# Editing a nanobody against a YjzC family protein

The target is a YjzC family protein from Planctomycetia, and the binder is a nanobody.

Target sequence: MSTSTQVRIHTGQPCPASGIYRFDGYLDGTIYPSPLPGEREVALSRPNIAPPIRSANKGCFWLLVRPS

Starting nanobody, numbered sequentially along the chain: QVQLQESGGGLVQAGGSLRLSCAASGRTEDLFLMGWFRQAPGKEREFVTAILWSSGRTNYADSVKGRFTISRDNAKNTAYLQMNSLKPEDTAVYYCAGELGHSRPDGDDMDYWGQGTQVTVSS

Folding the sequences together gives this model.
């Protein structure tokens, strides 16, 4: 049995690992309308607070895609 | 550029099913999202469903929840729309759409559209 170690956080959570995070859906369960292209990834340094998608005025999930 | 090609449309009786496909080709390595929109005569194009390409998260319009399912095959760069329990009000041209994950400095809106495929549901 393999386990996933992917880091997934949400708006308002302190980032547990520094790196580049990618949008992984809004907290309300939707994904469309999409964030603006410049909002689809964010660089976070531990323990910075994960931001919302400001163009949509909505919180979202963030998936760590490139650890630093 | 990304090119999108739909297939699978047609005529079906109410209560029936159809499966649409959308194959993406070209510069697909930065694909962020693929989805389906539809436009009935005299109406605005409306969102049907979308899938985040890398994670597989999905989003459905309320009018199709429980009846339509989006899926994707990342190896084939293809999205699928399974449409079950079709109703006459589902009659429309269905468009596949895609978005890339990074900004393009040339001001492109980042939306890529297929040519559309007609779905007609007879009562």
């Amino acid at each position: 049995m393999s386990t996933s170690t992917q880091v997934r956080i949400h708006t308002g959570q302190p980032c547990p690992a520094s790196g580049i995070y990618r949008f992984d859906g809004y907290l309300d369960g939707t994904i469309y309308p999409s964030p603006l292209p410049g909002e689809r990834e964010v660089a976070l340094s531990r323990p910075n607070i994960a931001p919302p998608i400001r163009s949509a005025n909505k919180g979202c999930f963030w998936l760590l895609v490139r650890p630093s | 550029q990304v090119q999108l090609q739909e297939s699978g449309g047609g005529l079906v009786q109410a209560g029936g099913s159809l499966r649409l496909s959308c194959a993406a080709s070209g510069r697909t390595e930065d694909l962020f999202l693929m989805g389906w929109f539809r436009q009935a005569p005299g109406k605005e194009r409306e969102f049907v469903t979308a899938i985040l390409w890398s994670s597989g998260r999905t989003n459905y319009a309320d009018s199709v929840k429980g009846r339509f399912t989006i899926s994707r095959d990342n190896a084939k760069n293809t999205a699928y729309l399974q449409m079950n329990s079709l109703k006459p009000e589902d009659t429309a041209v269905y468009y596949c759409a895609g978005e890339l994950g990074h900004s393009r400095p040339d001001g492109d809106d980042m939306d890529y559209w297929g040519q559309g495929t007609q779905v007609t549901v007879s009562s």

Structures and changes in binding alike were computed with a structure prediction model; nothing was measured in the lab.

## 1. L52→Y

The first edit, L52→Y in CDR2, gave a mutant that came out far behind the starting design in the prediction, so the starting design remained the incumbent. The binder's L52 had sat against target residues F23, D24 and I31. With tyrosine there, the model no longer placed the binder with confidence, so no new contacts could be read. Tyrosine is bulkier than leucine and carries a polar hydroxyl, which may not have suited this spot.

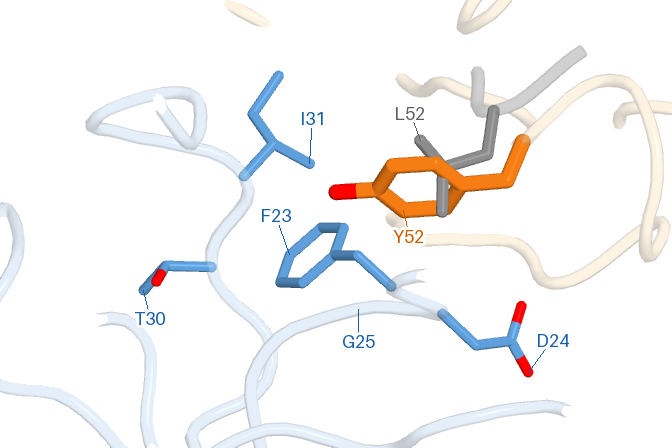
Close-up of L52→Y, with the old side chain in gray, the new one in orange and target residues F23, D24, G25, T30 and I31 in blue. In every panel, a dashed line is a polar contact in that particular model; the text follows the consensus of the predictions, so the two can differ.

## 2. S55→N

Also in CDR2, S55→N was tried on the starting design, and predicted affinity fell sharply. The incumbent stood. The binder's S55 had made a hydrogen bond to the target's acidic D24. Asparagine can hydrogen-bond too, but the model found no placement it trusted, so the fate of that bond is unknown. One possible reason is size: asparagine is larger than serine.

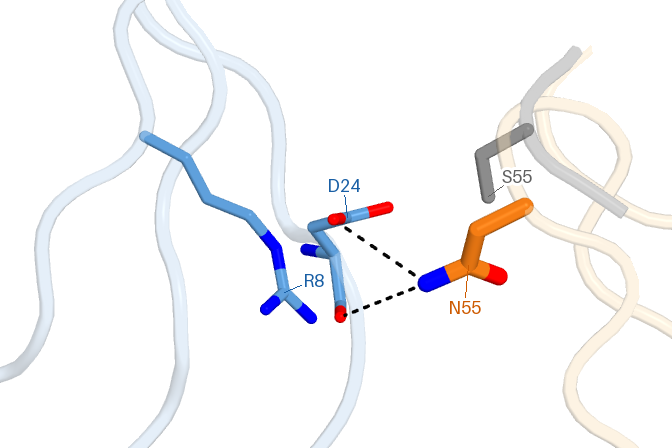
Close-up of S55→N, with target residues R8 and D24.

## 3. L52→F

At position 52 again, L52→F ranked far lower than the incumbent and was not kept. Phenylalanine is as nonpolar as the leucine that had rested against target F23, D24 and I31, yet the predicted pose again lost its confidence. Since this residue lacks tyrosine's hydroxyl, polarity alone cannot account for both results; the bulk of an aromatic ring is the likelier common problem.

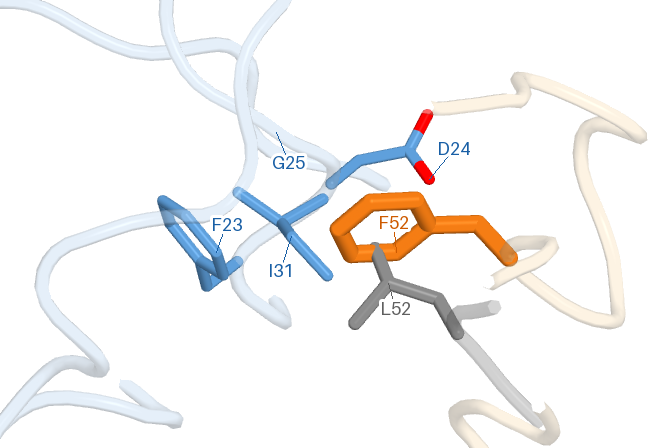
Close-up of L52→F, with target residues F23, D24, G25 and I31.

## 4. A50→L

A50→L enlarged a small CDR2 side chain, and computed binding went down by a wide margin. The starting design stayed the incumbent. The binder's A50 had touched target I31, a nonpolar pairing that leucine might have been expected to extend. Instead, the model gave no reliable pose to inspect. Perhaps the room beside this alanine was too tight for a larger side chain.

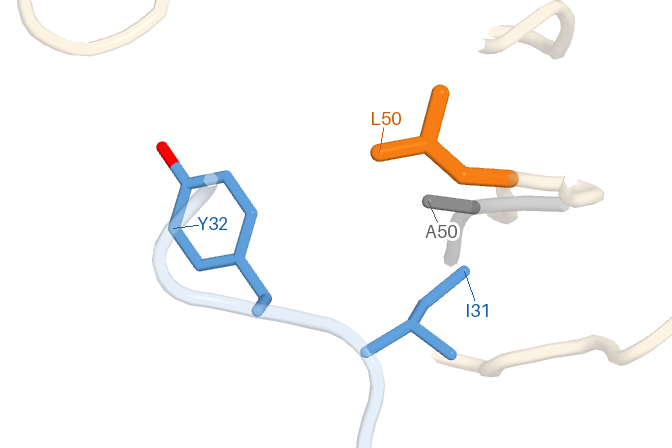
Close-up of A50→L, with target residues I31 and Y32.

## 5. N59→H

N59→H, at the far end of CDR2, raised predicted affinity, and this mutant became the new incumbent. The binder's N59 had lain against target T30 and I31, with its side chain hydrogen-bonded to the backbone of target I31 and Y32. H59 kept all of that and added packing against the side of Y32. Histidine's aromatic ring plausibly suited a tyrosine neighbor.

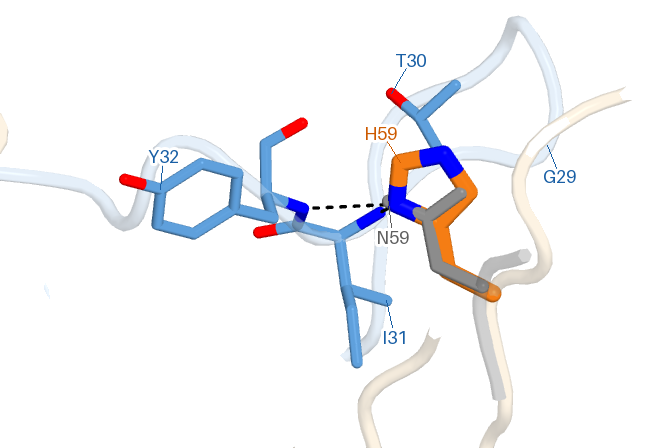
Close-up of N59→H, with target residues G29, T30, I31 and Y32.

## 6. E99→Q

E99→Q in CDR3 was made on the H59 design, and the mutant ranked far lower. The incumbent was unchanged. The binder's E99 had formed a salt bridge with target R40 and a hydrogen bond to target S34. Glutamine is close to glutamate in size but has no charge, and with it the model lost a confident pose. The result is consistent with R40 needing a negative partner.

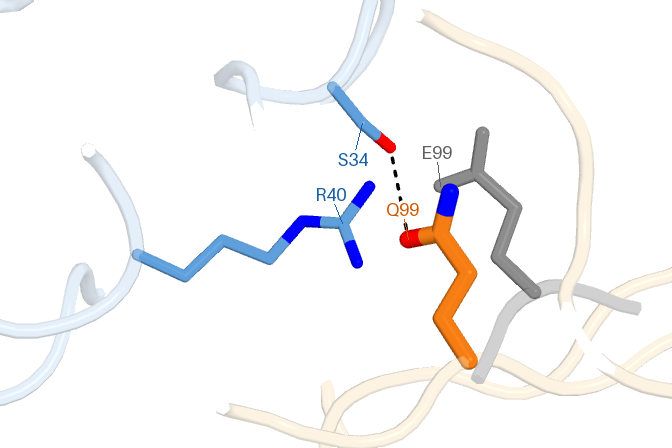
Close-up of E99→Q, with target residues S34 and R40.

## 7. G101→L

G101→L put a sizeable side chain into CDR3 where there had been none, and the mutant came out ahead in the prediction. It became the incumbent, now carrying H59 and L101. The binder's G101 had only grazed target P37 and R40, whereas L101 settled against target R22 and E41. Leucine probably helped by covering the nonpolar stretches of those two long side chains.

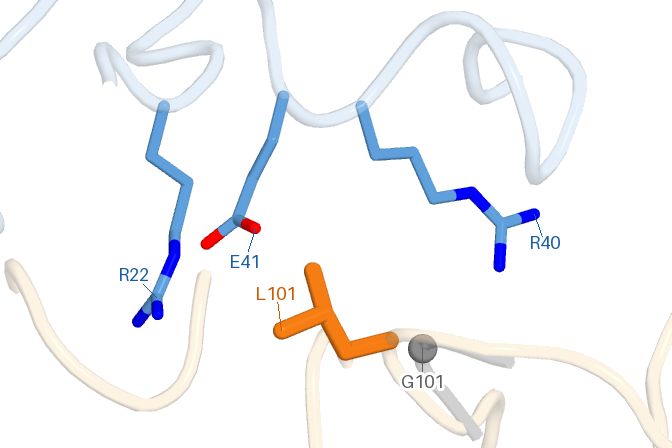
Close-up of G101→L, with target residues R22, R40 and E41.

## 8. L100→R

Next door in CDR3, L100→R left predicted affinity about where it was, and the edit was not carried forward. At this position the binder's backbone, not its side chain, made a hydrogen bond to target R40, and that bond survived the swap. This probably explains why so drastic a change in side chain mattered so little. Elsewhere, binder H102 gained contact with target E41, and binder M110 with target P37, without a clear benefit.

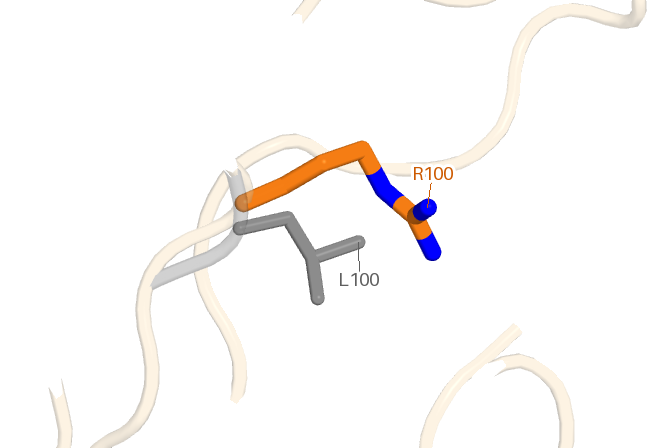
Close-up of L100→R, where no target residue is close enough to be drawn.

## 9. S54→L + H59→N

Two CDR2 edits came together here: S54→L, and H59→N, which restored the original asparagine. The pair ranked higher than the incumbent and replaced it. The binder's S54 had just brushed target R22, while L54 packed firmly against it. N59 gave up histidine's contact with the Y32 side chain but kept its hydrogen bonds to the backbone of target I31 and Y32. The new nonpolar contact at R22 may have outweighed that loss, though the two edits were never separated.

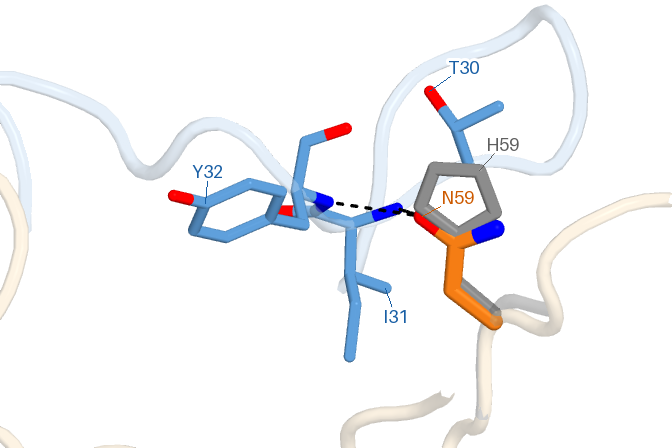
Close-up of H59→N, with target residues T30, I31 and Y32.

## 10. R57→Y + S103→G

R57→Y in CDR2 was paired with S103→G in CDR3, and predicted affinity decreased. The incumbent held. The binder's R57 had formed a salt bridge with target D24, despite lying near the equally positive target R8. Y57 rested against target G25 and I31 instead. Position 103 made only slight contact with target P37 and R40 before and after. Losing the charge pairing with D24 is the likelier cause, but the edits were not tested apart.

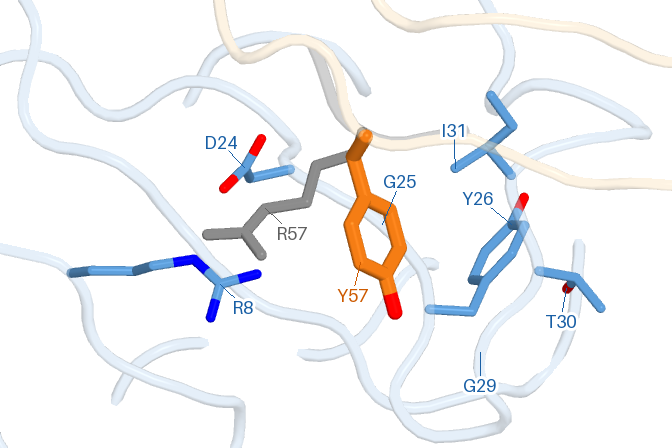
Close-up of R57→Y, with target residues R8, D24, G25, Y26, G29, T30 and I31.

## 11. A50→L

A50→L was repeated, this time on the design with L54 and L101, and the mutant came out behind. The incumbent remained. Now there were contacts to read: the binder's L50 lay against target Y32 rather than I31, and binder L33, in CDR1, lost its own hold on I31. The added bulk seems to have disturbed its surroundings, in keeping with the earlier attempt at this position.

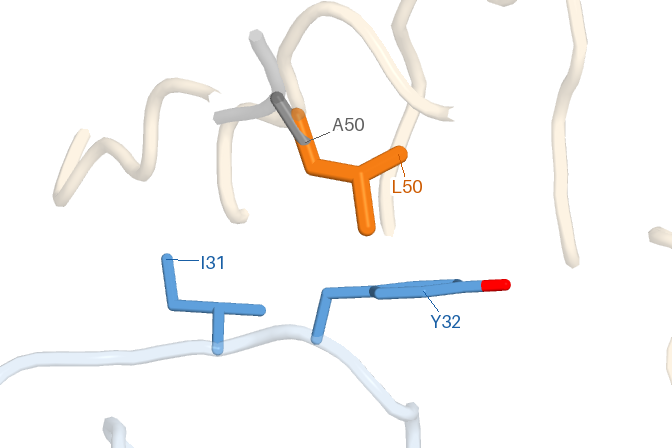
Close-up of A50→L, with target residues I31 and Y32.

## 12. L101→E

L101→E exchanged a nonpolar CDR3 side chain for an acidic one, and computed binding dropped steeply. The incumbent kept L101, which packed against target R22, R40 and E41. E101 did gain a salt bridge with R22, but it also brought a negative charge close to target E41. That repulsion, along with the lost nonpolar packing, probably cost more than the new salt bridge returned.

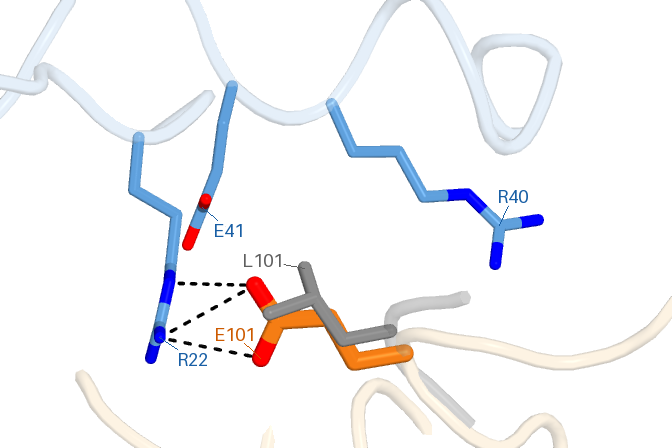
Close-up of L101→E, with target residues R22, R40 and E41.

## 13. T58→V

With T58→V in CDR2, predicted affinity was essentially unchanged, and the incumbent stayed in place. The binder's T58 had made only glancing contact with target G29 and I31, and V58 did the same. Valine is close to threonine in size but lacks its hydroxyl, so that polar group probably contributed little here.

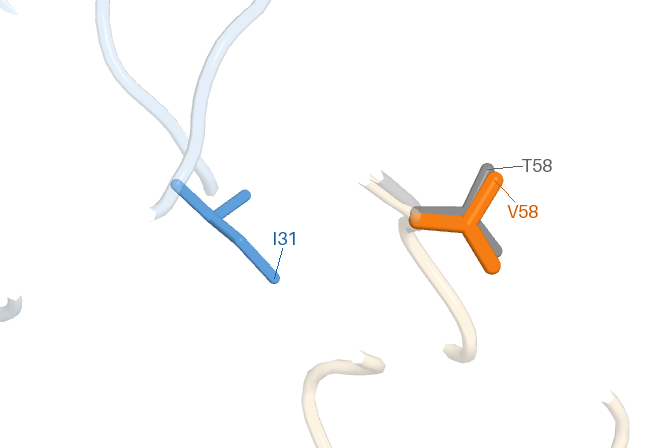
Close-up of T58→V, with target residue I31.

## 14. L31→I + P105→K

This mutant combined L31→I in CDR1 with P105→K in CDR3, and it ranked level with the incumbent, which was retained. Position 31 had no lasting contact with the target in either form. The binder's P105 had rested against target P37, and K105 let that contact go. Because the loss brought no clear penalty, the P37 contact was probably a minor one, although an offsetting effect from the other edit cannot be excluded.

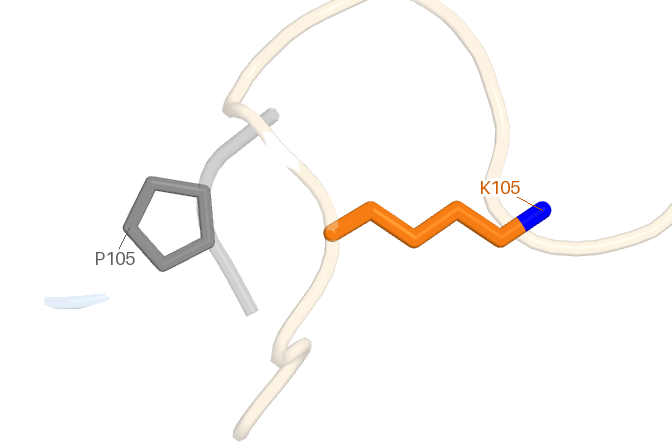
Close-up of P105→K, with the old binder laid onto the new pose and no target residue close enough to be drawn.

## 15. T58→A + E99→T

T58→A in CDR2 came with E99→T in CDR3, and the pair lowered predicted affinity. Neither edit was kept. A58 lost the faint touch that T58 had on target G29 and I31. The larger change was at 99, where the binder's salt bridge with target R40 and hydrogen bond to target S34 gave way to a slight contact with R40. Removing the negative charge is the likelier cause, and it fits the earlier result with glutamine, but this pair does not prove it.

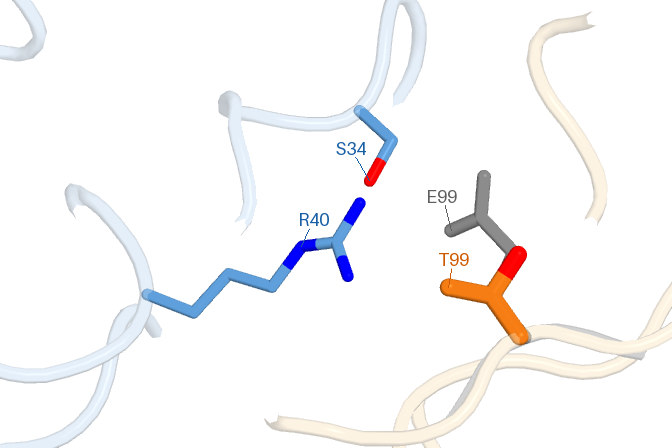
Close-up of E99→T, with target residues S34 and R40.

## 16. L52→I + L54→S

Two CDR2 leucines changed at once, L52→I and L54→S, and the mutant fell far behind in the prediction. The incumbent kept both leucines. The binder's I52 still touched target F23, D24 and I31, so its listed contacts explain nothing. S54, however, merely skimmed target R22, where L54 had packed. Lost nonpolar cover over R22 may be part of the answer, but the share owed to each edit is unknown.

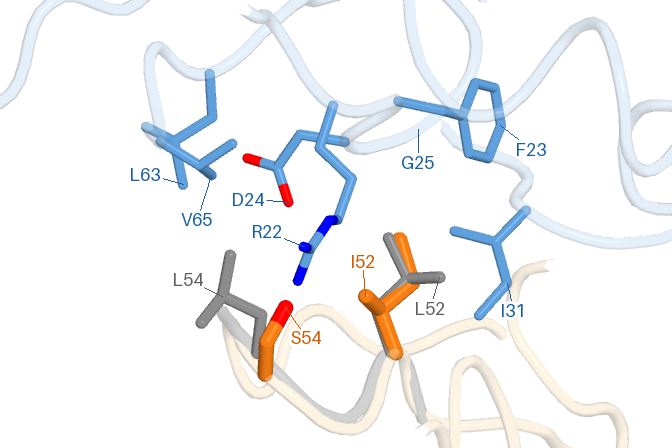
Close-up of L52→I + L54→S, with target residues R22, F23, D24, G25, I31, L63 and V65.

## 17. L101→F + P105→F

Two phenylalanines entered CDR3 through L101→F and P105→F, and predicted affinity was lower than the incumbent's, which therefore stood. F101 held the same target neighbors as L101 (R22, R40 and E41) and even added a backbone hydrogen bond to R40. F105 was left with only a passing touch on target P37, where P105 had packed. Since losing that contact brought no clear penalty in the lysine mutant, the contacts do not settle why this pair did worse.

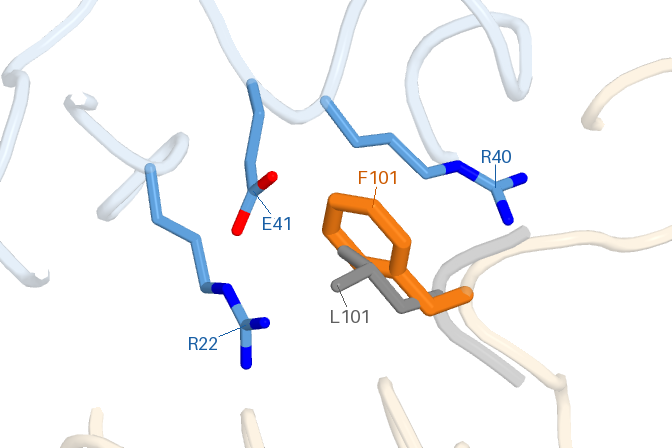
Close-up of L101→F, with target residues R22, R40 and E41.

## The best design

The best design overall was the mutant from trial 9. It differs from the starting nanobody by S54→L and G101→L, with N59 back in its original form. Its predicted affinity was far higher than the start's, and its predicted interface was confident.

Final nanobody: QVQLQESGGGLVQAGGSLRLSCAASGRTEDLFLMGWFRQAPGKEREFVTAILWLSGRTNYADSVKGRFTISRDNAKNTAYLQMNSLKPEDTAVYYCAGELLHSRPDGDDMDYWGQGTQVTVSS

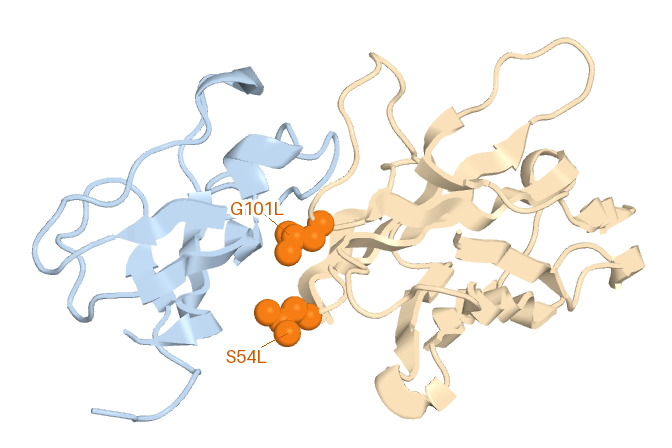
The whole final complex, with the target in pale blue, the binder in pale orange and the side chains that differ from the start as orange spheres.

## What this target wants from a binder

The predictions favor a nonpolar surface with a few well-placed polar and charged partners. Around target I31, they favor a small residue at binder position 50 and leucine at 52. Larger side chains at 50 and aromatic ones at 52 did worse, and isoleucine at 52 also failed, though only alongside another edit.

Target D24 appears to want a hydrogen-bonding serine at 55 and a positive arginine at 57, the latter with some doubt because its replacement was a paired edit. Target R40 calls for a negative charge at 99: neutral glutamine failed on its own, and threonine failed in a pair. At 59, asparagine and histidine both kept the hydrogen bonds to the target's backbone, and either can serve.

Near target R22, leucine is favored at 101 and probably at 54. An acid at 101 should be avoided, because target E41 is close by. Positions 58 and 100 tolerated the single changes tried, so they offer freedom more than gain.

The broader lesson is that a new contact is not automatically an improvement. The charge, size and polarity of a side chain must suit all of its neighbors at once.